# Designing a minibinder for a DUF4367 domain-containing protein

Target sequence: MEENMALKKKITKPNGIQLEYHRIAMMTVEVNQQTTLLVRSYLSEDGREYEKMYEAGEIKGNNVTLPYNEGEYYHFEYSDDITIQGAYTLLKTLDEFSGAEDI

Starting binder: MEEVKIEEKPEYILITFRAPRRRVEPIIARAKAEVLGKEDAVMAMRTEPKGDDKEVEVKLYPER

Predicted starting complex, target first:
Amino acid sequence: MEENMALKKKITKPNGIQLEYHRIAMMTVEVNQQTTLLVRSYLSEDGREYEKMYEAGEIKGNNVTLPYNEGEYYHFEYSDDITIQGAYTLLKTLDEFSGAEDI
Amino acid sequence: MEEVKIEEKPEYILITFRAPRRRVEPIIARAKAEVLGKEDAVMAMRTEPKGDDKEVEVKLYPER
């Protein structure tokens, strides 16, 4: 039922590339210090699906190139208890992700 | 050396251990590879300083 969670929003990164599918890959809580989210962004949801196939060994051939994606860290005040759903809510408090669609 | 506890829960795999700071990342990488191979997961990590060590809790949520 609750399979994957991501945000959909067209965001132009400083290198000029527009990415529109954003998933939290990692949440780090350093007790009494900070909370950090690693967000990986893709050209589209299809790019993320291709990455999953590649990582699972389902893509055949030499010199396979993954669709473009990049990661970025976002830092927040320490929170004792954070869930994946809560982390996406936290991301949407940033101007960059404001108005992003949950998918 | 470091004792790494791995427990499979209904919604995630739990990895817990205590280790010096420099050992945390290698231990997590090794444990993740052992339980998921190359399969991806959302990782939730909680760390707490304990003297020169870190007490570490990692939850791996496999993605479908």

All structures and binding outcomes here are predictions drawn from computed models of the interface, not measurements.

## The pairing strand and its neighbors

What is the verdict on M43V, E48Q and Y61N together in the starting binder? Unfavorable: predicted binding is far weaker. Originally, binder M43 pairs its backbone with target A25 and M27 and rests its side chain on M26, while binder E48 and Y61 lie against target V31 and I84, respectively. The candidate has no reliable docked position, so the damage cannot be traced to one substitution. The starting binder remains the working design, the base for each candidate until one surpasses it.

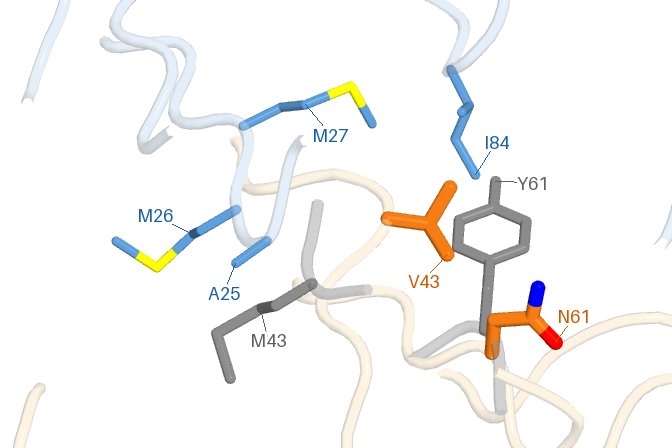
M43V and Y61N are overlaid on the earlier pose, with old side chains gray, new ones orange, and target A25, M26, M27 and I84 blue. Each close-up shows one of several predicted models, with close polar atoms joined by dashes; the discussion ignores those that don't recur across predictions.

How does R46K alter the interaction? It leaves the predicted interaction essentially unaltered. Lysine at this strand position keeps the salt bridge to target D80 and the packing on V31, gives up a hydrogen bond to the D80 backbone, and adds contact with target V29. One long, positive side chain apparently stands in for another, and the working design keeps R46.

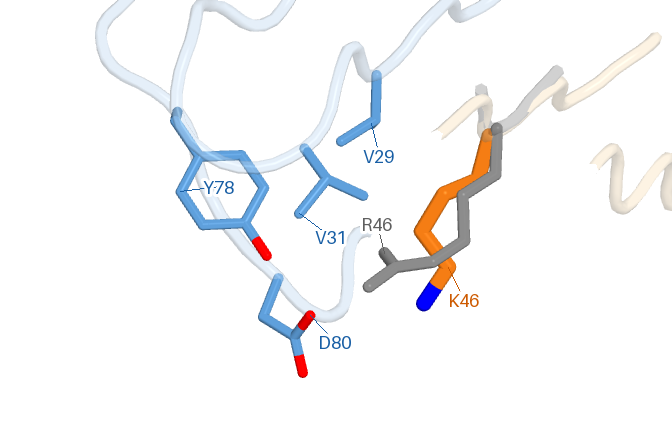
R46K is shown with target V29, V31, Y78 and D80.

Does M43L tend to improve or spoil binding? In the model, it seems to do neither. Leucine covers target M26 as methionine does, and the backbone hydrogen bonds to target A25 and M27 persist. Either hydrophobic side chain appears to serve, so binder M43 stays.

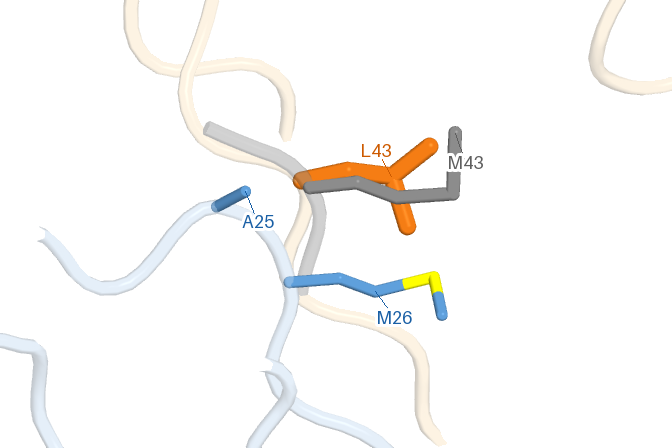
M43L sits beside target A25 and M26.

## The loop before the strand

Where does V42L leave binding? Stronger, by prediction. Valine in this loop reaches only target I84, whereas leucine also reaches I24 and M27, and its extra carbon probably fills this hydrophobic patch better. The binder's tail rearranges too: E63 loses its salt bridges to target R23 and R48, while binder R64 gains backbone hydrogen bonds with them. V42L enters the working design.

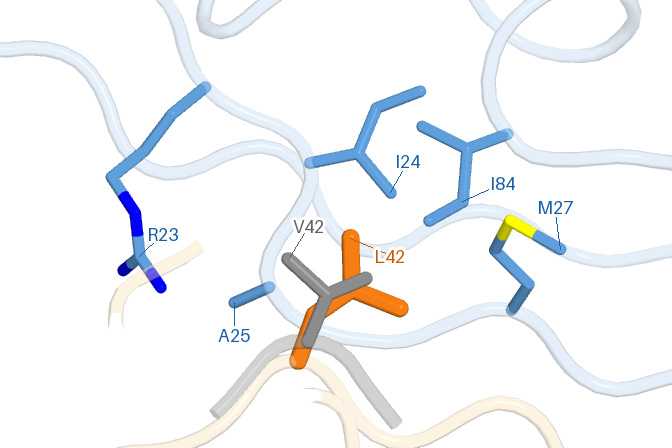
V42L appears among target R23, I24, A25, M27 and I84.

What does E39R do to the interaction? The modeled interaction is diminished. Neither side chain holds a lasting contact with the target, so direct contacts do not explain this. The binder's tail reverts to using E63 instead of R64 at target R23 and R48. Reversing a charge in a loop near these arginines may be unfavorable, and binder E39 is retained.

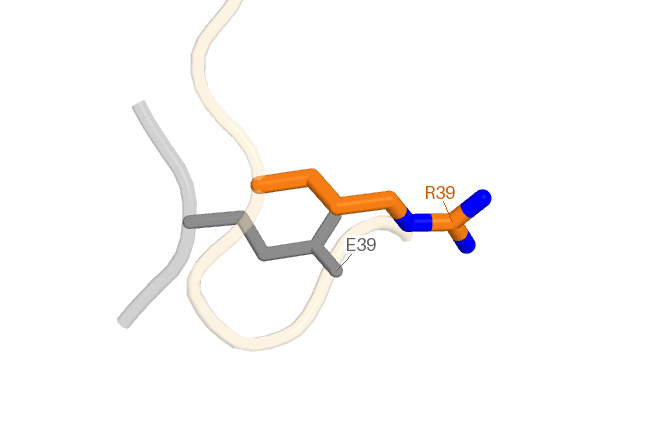
E39R is shown with no target residue near enough to draw.

Is A41P likely to help or hinder binding? Neither, the prediction suggests. Alanine only grazes target A25, and proline merely brushes R23, A25 and R48. Next door, binder D40 loses its salt bridge to target R48 but gains a backbone hydrogen bond with R23. The loop seems to tolerate the stiffer residue, which is not adopted.

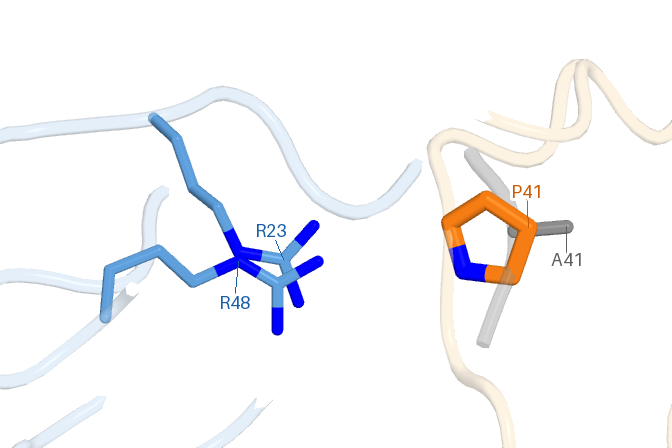
A41P lies near target R23 and R48.

## The strand, flanking loops and tail

What is the verdict on E11D, A44G and R64P? Unfavorable: computed binding is weaker. Proline loses binder R64's packing on target E3 and M5, its salt bridge to E3 and its backbone hydrogen bonds with R23 and R48. Glycine loosens the contact with target M27, and binder D11 loses a faint touch on target M1. The tail suffers most visibly, but its share is not isolated, and all three are dropped.

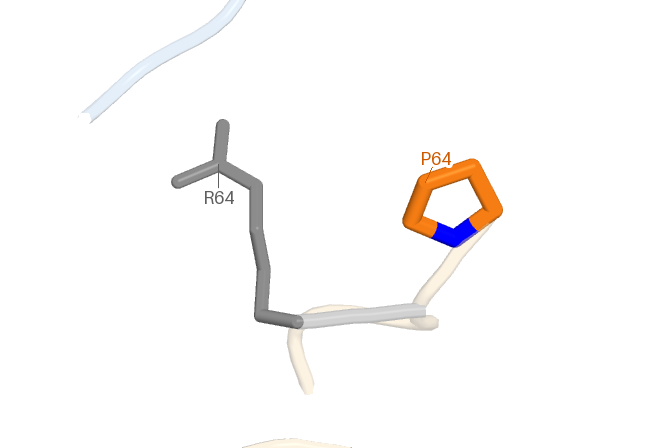
R64P is shown with the old binder overlaid on the new pose and no target residue within drawing range.

How do M45R, E48K and K54Y change the interaction? It is greatly diminished in the model. Binder R45 keeps the backbone pairing with target M27 and V29, and binder K48 still meets target V31, but tyrosine cannot replace binder K54's salt bridge to target E30. The binder shifts, and its L42 leaves target I24. Both the lost bridge and a new charge beside target M26 may contribute. The working design stands.

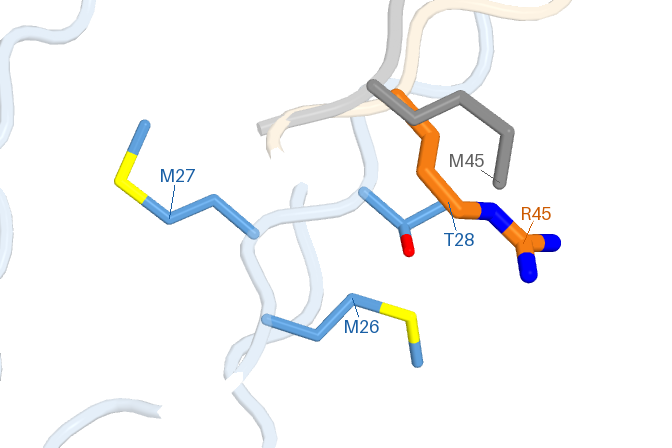
M45R faces target M26, M27 and T28.

Do A41L, M43Q and Y61Q tend to improve or spoil binding? They are predicted to spoil it. Binder L41 finds no stable partner, Q43 preserves methionine's contacts, and Q61 only skims target I84, where tyrosine sits snugly. Binder L42 also loses target I24 and M27. Thinner cover over this hydrophobic patch is a plausible cause, and the candidate is set aside.

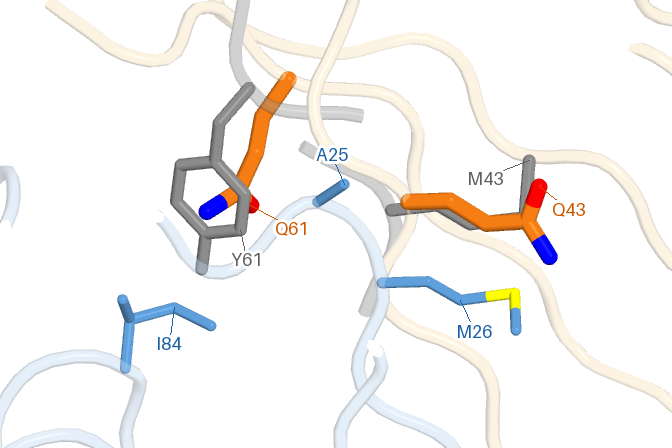
M43Q and Y61Q are shown with target A25, M26 and I84.

How does binding fare with L42E, M45P and K54Y? It is expected to be far weaker, and the model finds no dependable placement. Glutamate would put a charge against target I24, M27 and I84. Proline lacks the amide hydrogen used in strand pairing, and tyrosine removes the charge that meets target E30. Any of these could matter, and none is kept.

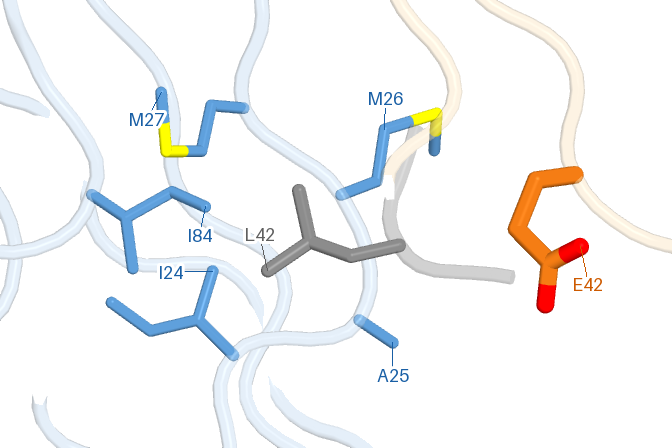
L42E is overlaid on the earlier pose beside target I24, A25, M26, M27 and I84.

What effect do M43Y, R46I and T47Y have on the interaction? The predicted interaction is sharply diminished. Both tyrosines maintain the backbone pairing, and binder Y47 even adds packing on target T28 and E30. However, isoleucine forfeits the salt bridge to target D80, and binder L42 slips off target I24 and M27. Intact pairing is evidently not enough, and the candidate is discarded.

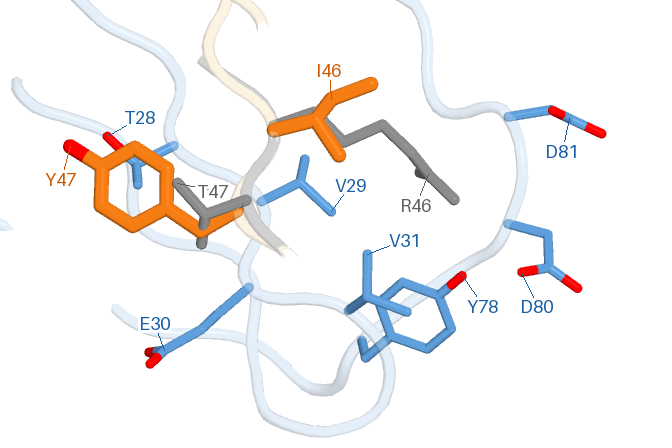
T47Y and R46I appear with target T28, V29, E30, V31 and D80.

Would M43Q, E63I and R64K help or harm binding? They harm it greatly in the model. Binder Q43 again keeps the strand contacts, but I63 and K64 make only glancing ones. Binder R64's hold on target E3, M5, R23 and R48 disappears, as does binder L42's contact with target I24. Conserving the terminal positive charge does not preserve the tail's contacts here, and nothing carries forward.

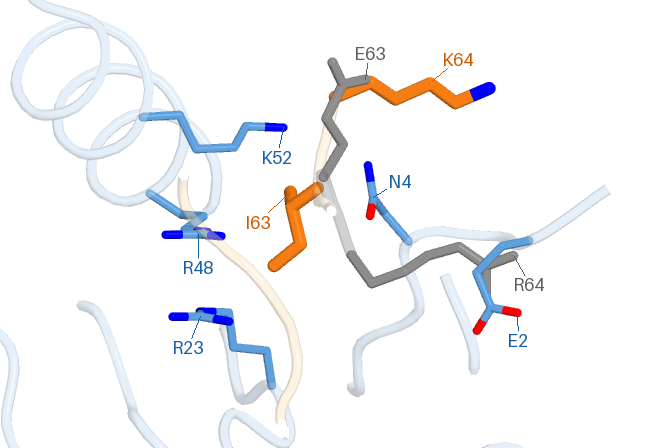
R64K and E63I are shown near target N4, R23, R48 and K52, with the old binder overlaid on the new pose.

What is the verdict on M45I, P49K and R64L? Favorable: predicted binding is stronger. Binder I45 retains the backbone pairing and the packing on target T28 while adding M26. Isoleucine is hydrophobic and branches close to the backbone, which generally suits a strand. Binder K49 has no lasting target contact, and L64 keeps only a backbone hydrogen bond with target R23. Isoleucine is an appealing explanation, but no candidate tests it alone. All three join the working design.

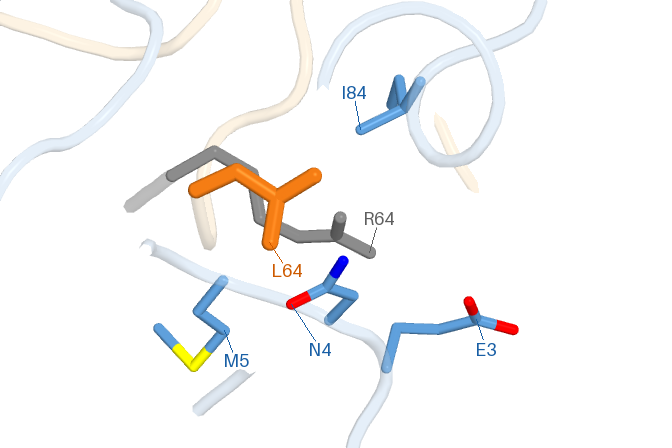
R64L is shown with target E3, N4, M5 and I84.

How does A44V alter the interaction? The computed interaction is about the same. Valine settles against target M27 and I84, where alanine only grazes M27. Meanwhile, binder D40 trades backbone hydrogen bonds with target R48 and E55 for a salt bridge to R48 and a closer approach to E55's negative charge. The changes may offset each other, and binder A44 stays.

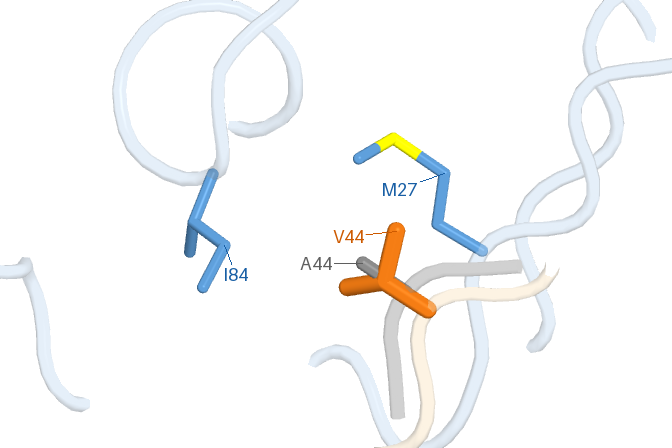
A44V lies beside target M27 and I84.

Do D40W, L42E and E48F tend to improve or spoil binding? They are expected to spoil it badly. Tryptophan loses binder D40's salt bridges to target R23 and R40, and binder E42 keeps target I84 but loses I24. Binder F48 still rests on target V31, although the pose shifts. The loop probably suffers from losing a useful charge and gaining one on a hydrophobic patch. The working design is unchanged.

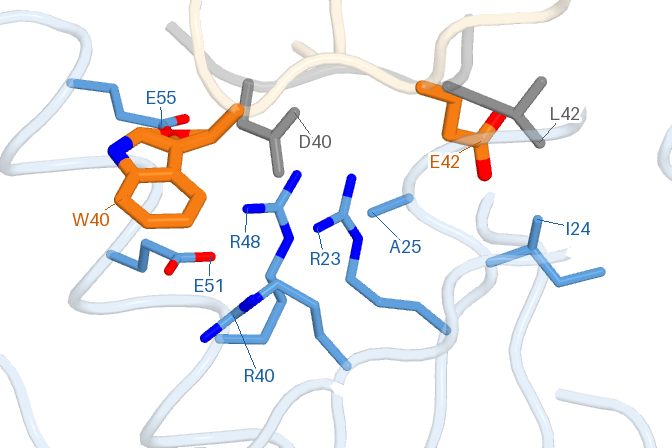
D40W and L42E appear with target R23, I24, R40, R48, E51 and E55.

Where do A44K, I45R and L64R leave binding? Far weaker, by prediction. Binder K44 reaches target M27 and the I82 backbone, and binder R45 retains isoleucine's contacts. Yet the binder moves, its Y61 leaves target I84, and its residue 64 releases target R23. Long, charged side chains may fit poorly in this largely nonpolar stretch, consistent with the earlier candidate carrying R45. None is adopted.

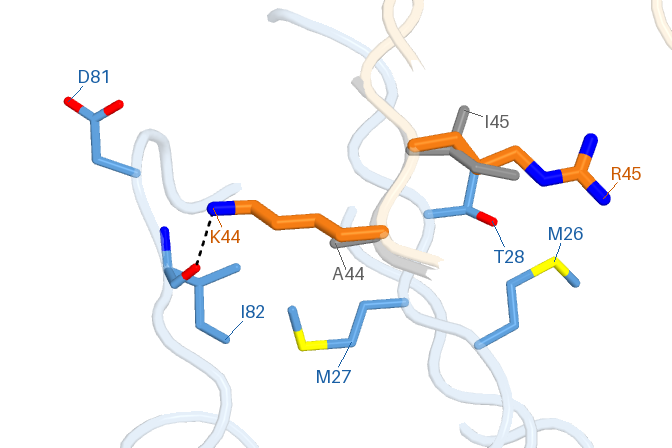
I45R and A44K are shown with target M26, M27, T28, D81 and I82.

What do R46Y, T47Q and E48M do to the interaction? It is severely diminished in the model. Binder T47's backbone hydrogen bonds to target V29 and V31 vanish, as does the packing of binder residues 46 and 48 on V31. In the shifted pose, binder Y46 lies on target T28 and E30 instead. This end of the strand appears to come unpaired, and the existing residues stay.

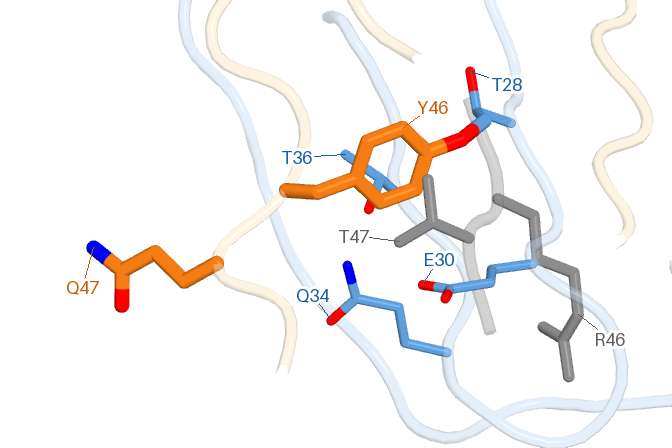
R46Y and T47Q appear near target T28, E30, Q34 and T36, with the old binder overlaid on the new pose.

Is L42M likely to improve or spoil binding? It seems to do neither in the prediction. Methionine keeps target I24 and I84 and adds A25, while binder D40 loses its backbone hydrogen bonds with target R48 and E55. The patch apparently accepts either hydrophobic residue longer than valine, and the working design keeps L42.

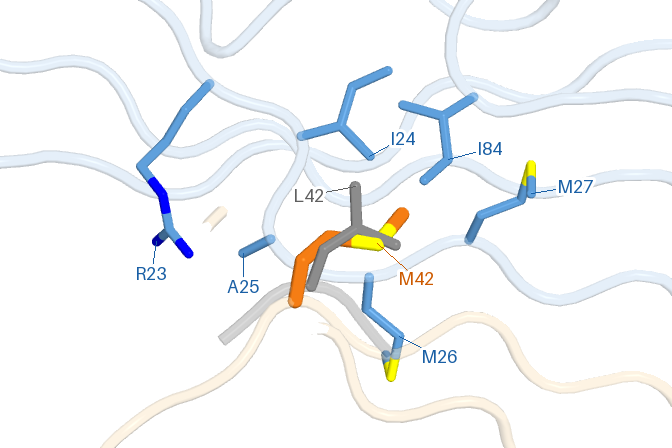
L42M sits among target I24, A25, M27 and I84.

What is the verdict on D40K, A41D and I45Q? Unfavorable: modeled binding is far weaker. The binder is displaced, and none of the new residues holds onto the target. Lysine would face repulsion from target R23 and R40, and glutamine offers target M26 a more polar partner, though these effects cannot be separated from that of A41D. The candidate is dropped.

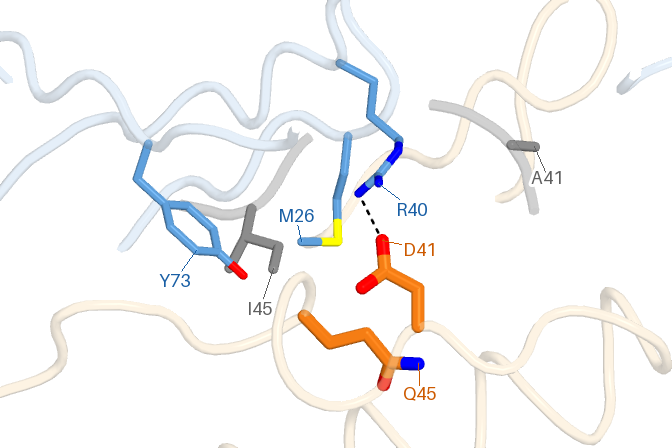
I45Q and A41D are shown with target M26, R40 and Y73, with the old binder overlaid on the new pose.

## The whole interface

The best design carries V42L, M45I, P49K and R64L, and is predicted to bind far better than the starting binder.

Final sequence: MEEVKIEEKPEYILITFRAPRRRVEPIIARAKAEVLGKEDALMAIRTEKKGDDKEVEVKLYPEL

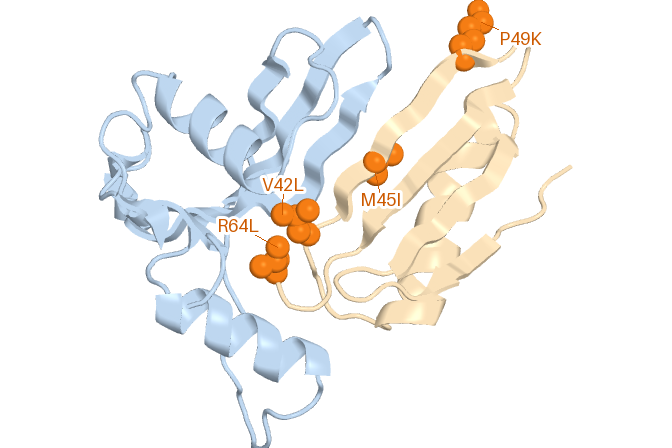
The final complex shows the target in pale blue and the binder in pale orange, with side chains that differ from the start as orange spheres.

The predictions favor a binder strand whose residues 43, 45 and 47 pair through their backbones with target A25, M27, V29 and V31. Methionine or leucine at binder position 43 covers target M26, and the best design places isoleucine at 45 over target M26 and T28. Alanine or valine serves at binder position 44, as does arginine or lysine at 46, with T47 and E48 retained around target V31.

In the binder's loop, the clearest predicted gain comes from leucine at 42, which spans target I24 and I84, and methionine does about as well. The favored design also keeps an acidic D40 facing target R23 and R40, and an aromatic Y61 against target I84.

What to avoid is less certain, because most predicted losses come from combined substitutions. The models disfavor arginine at binder position 39, and combinations that remove the acid at 40, put a charge at 42, place proline or a polar residue at 45, replace Y61 with a smaller polar residue, or change 46 and 47 together. Overall, they favor unbroken strand pairing, hydrophobic cover over target I24, M26 and I84, and a negative charge beside the target's arginines.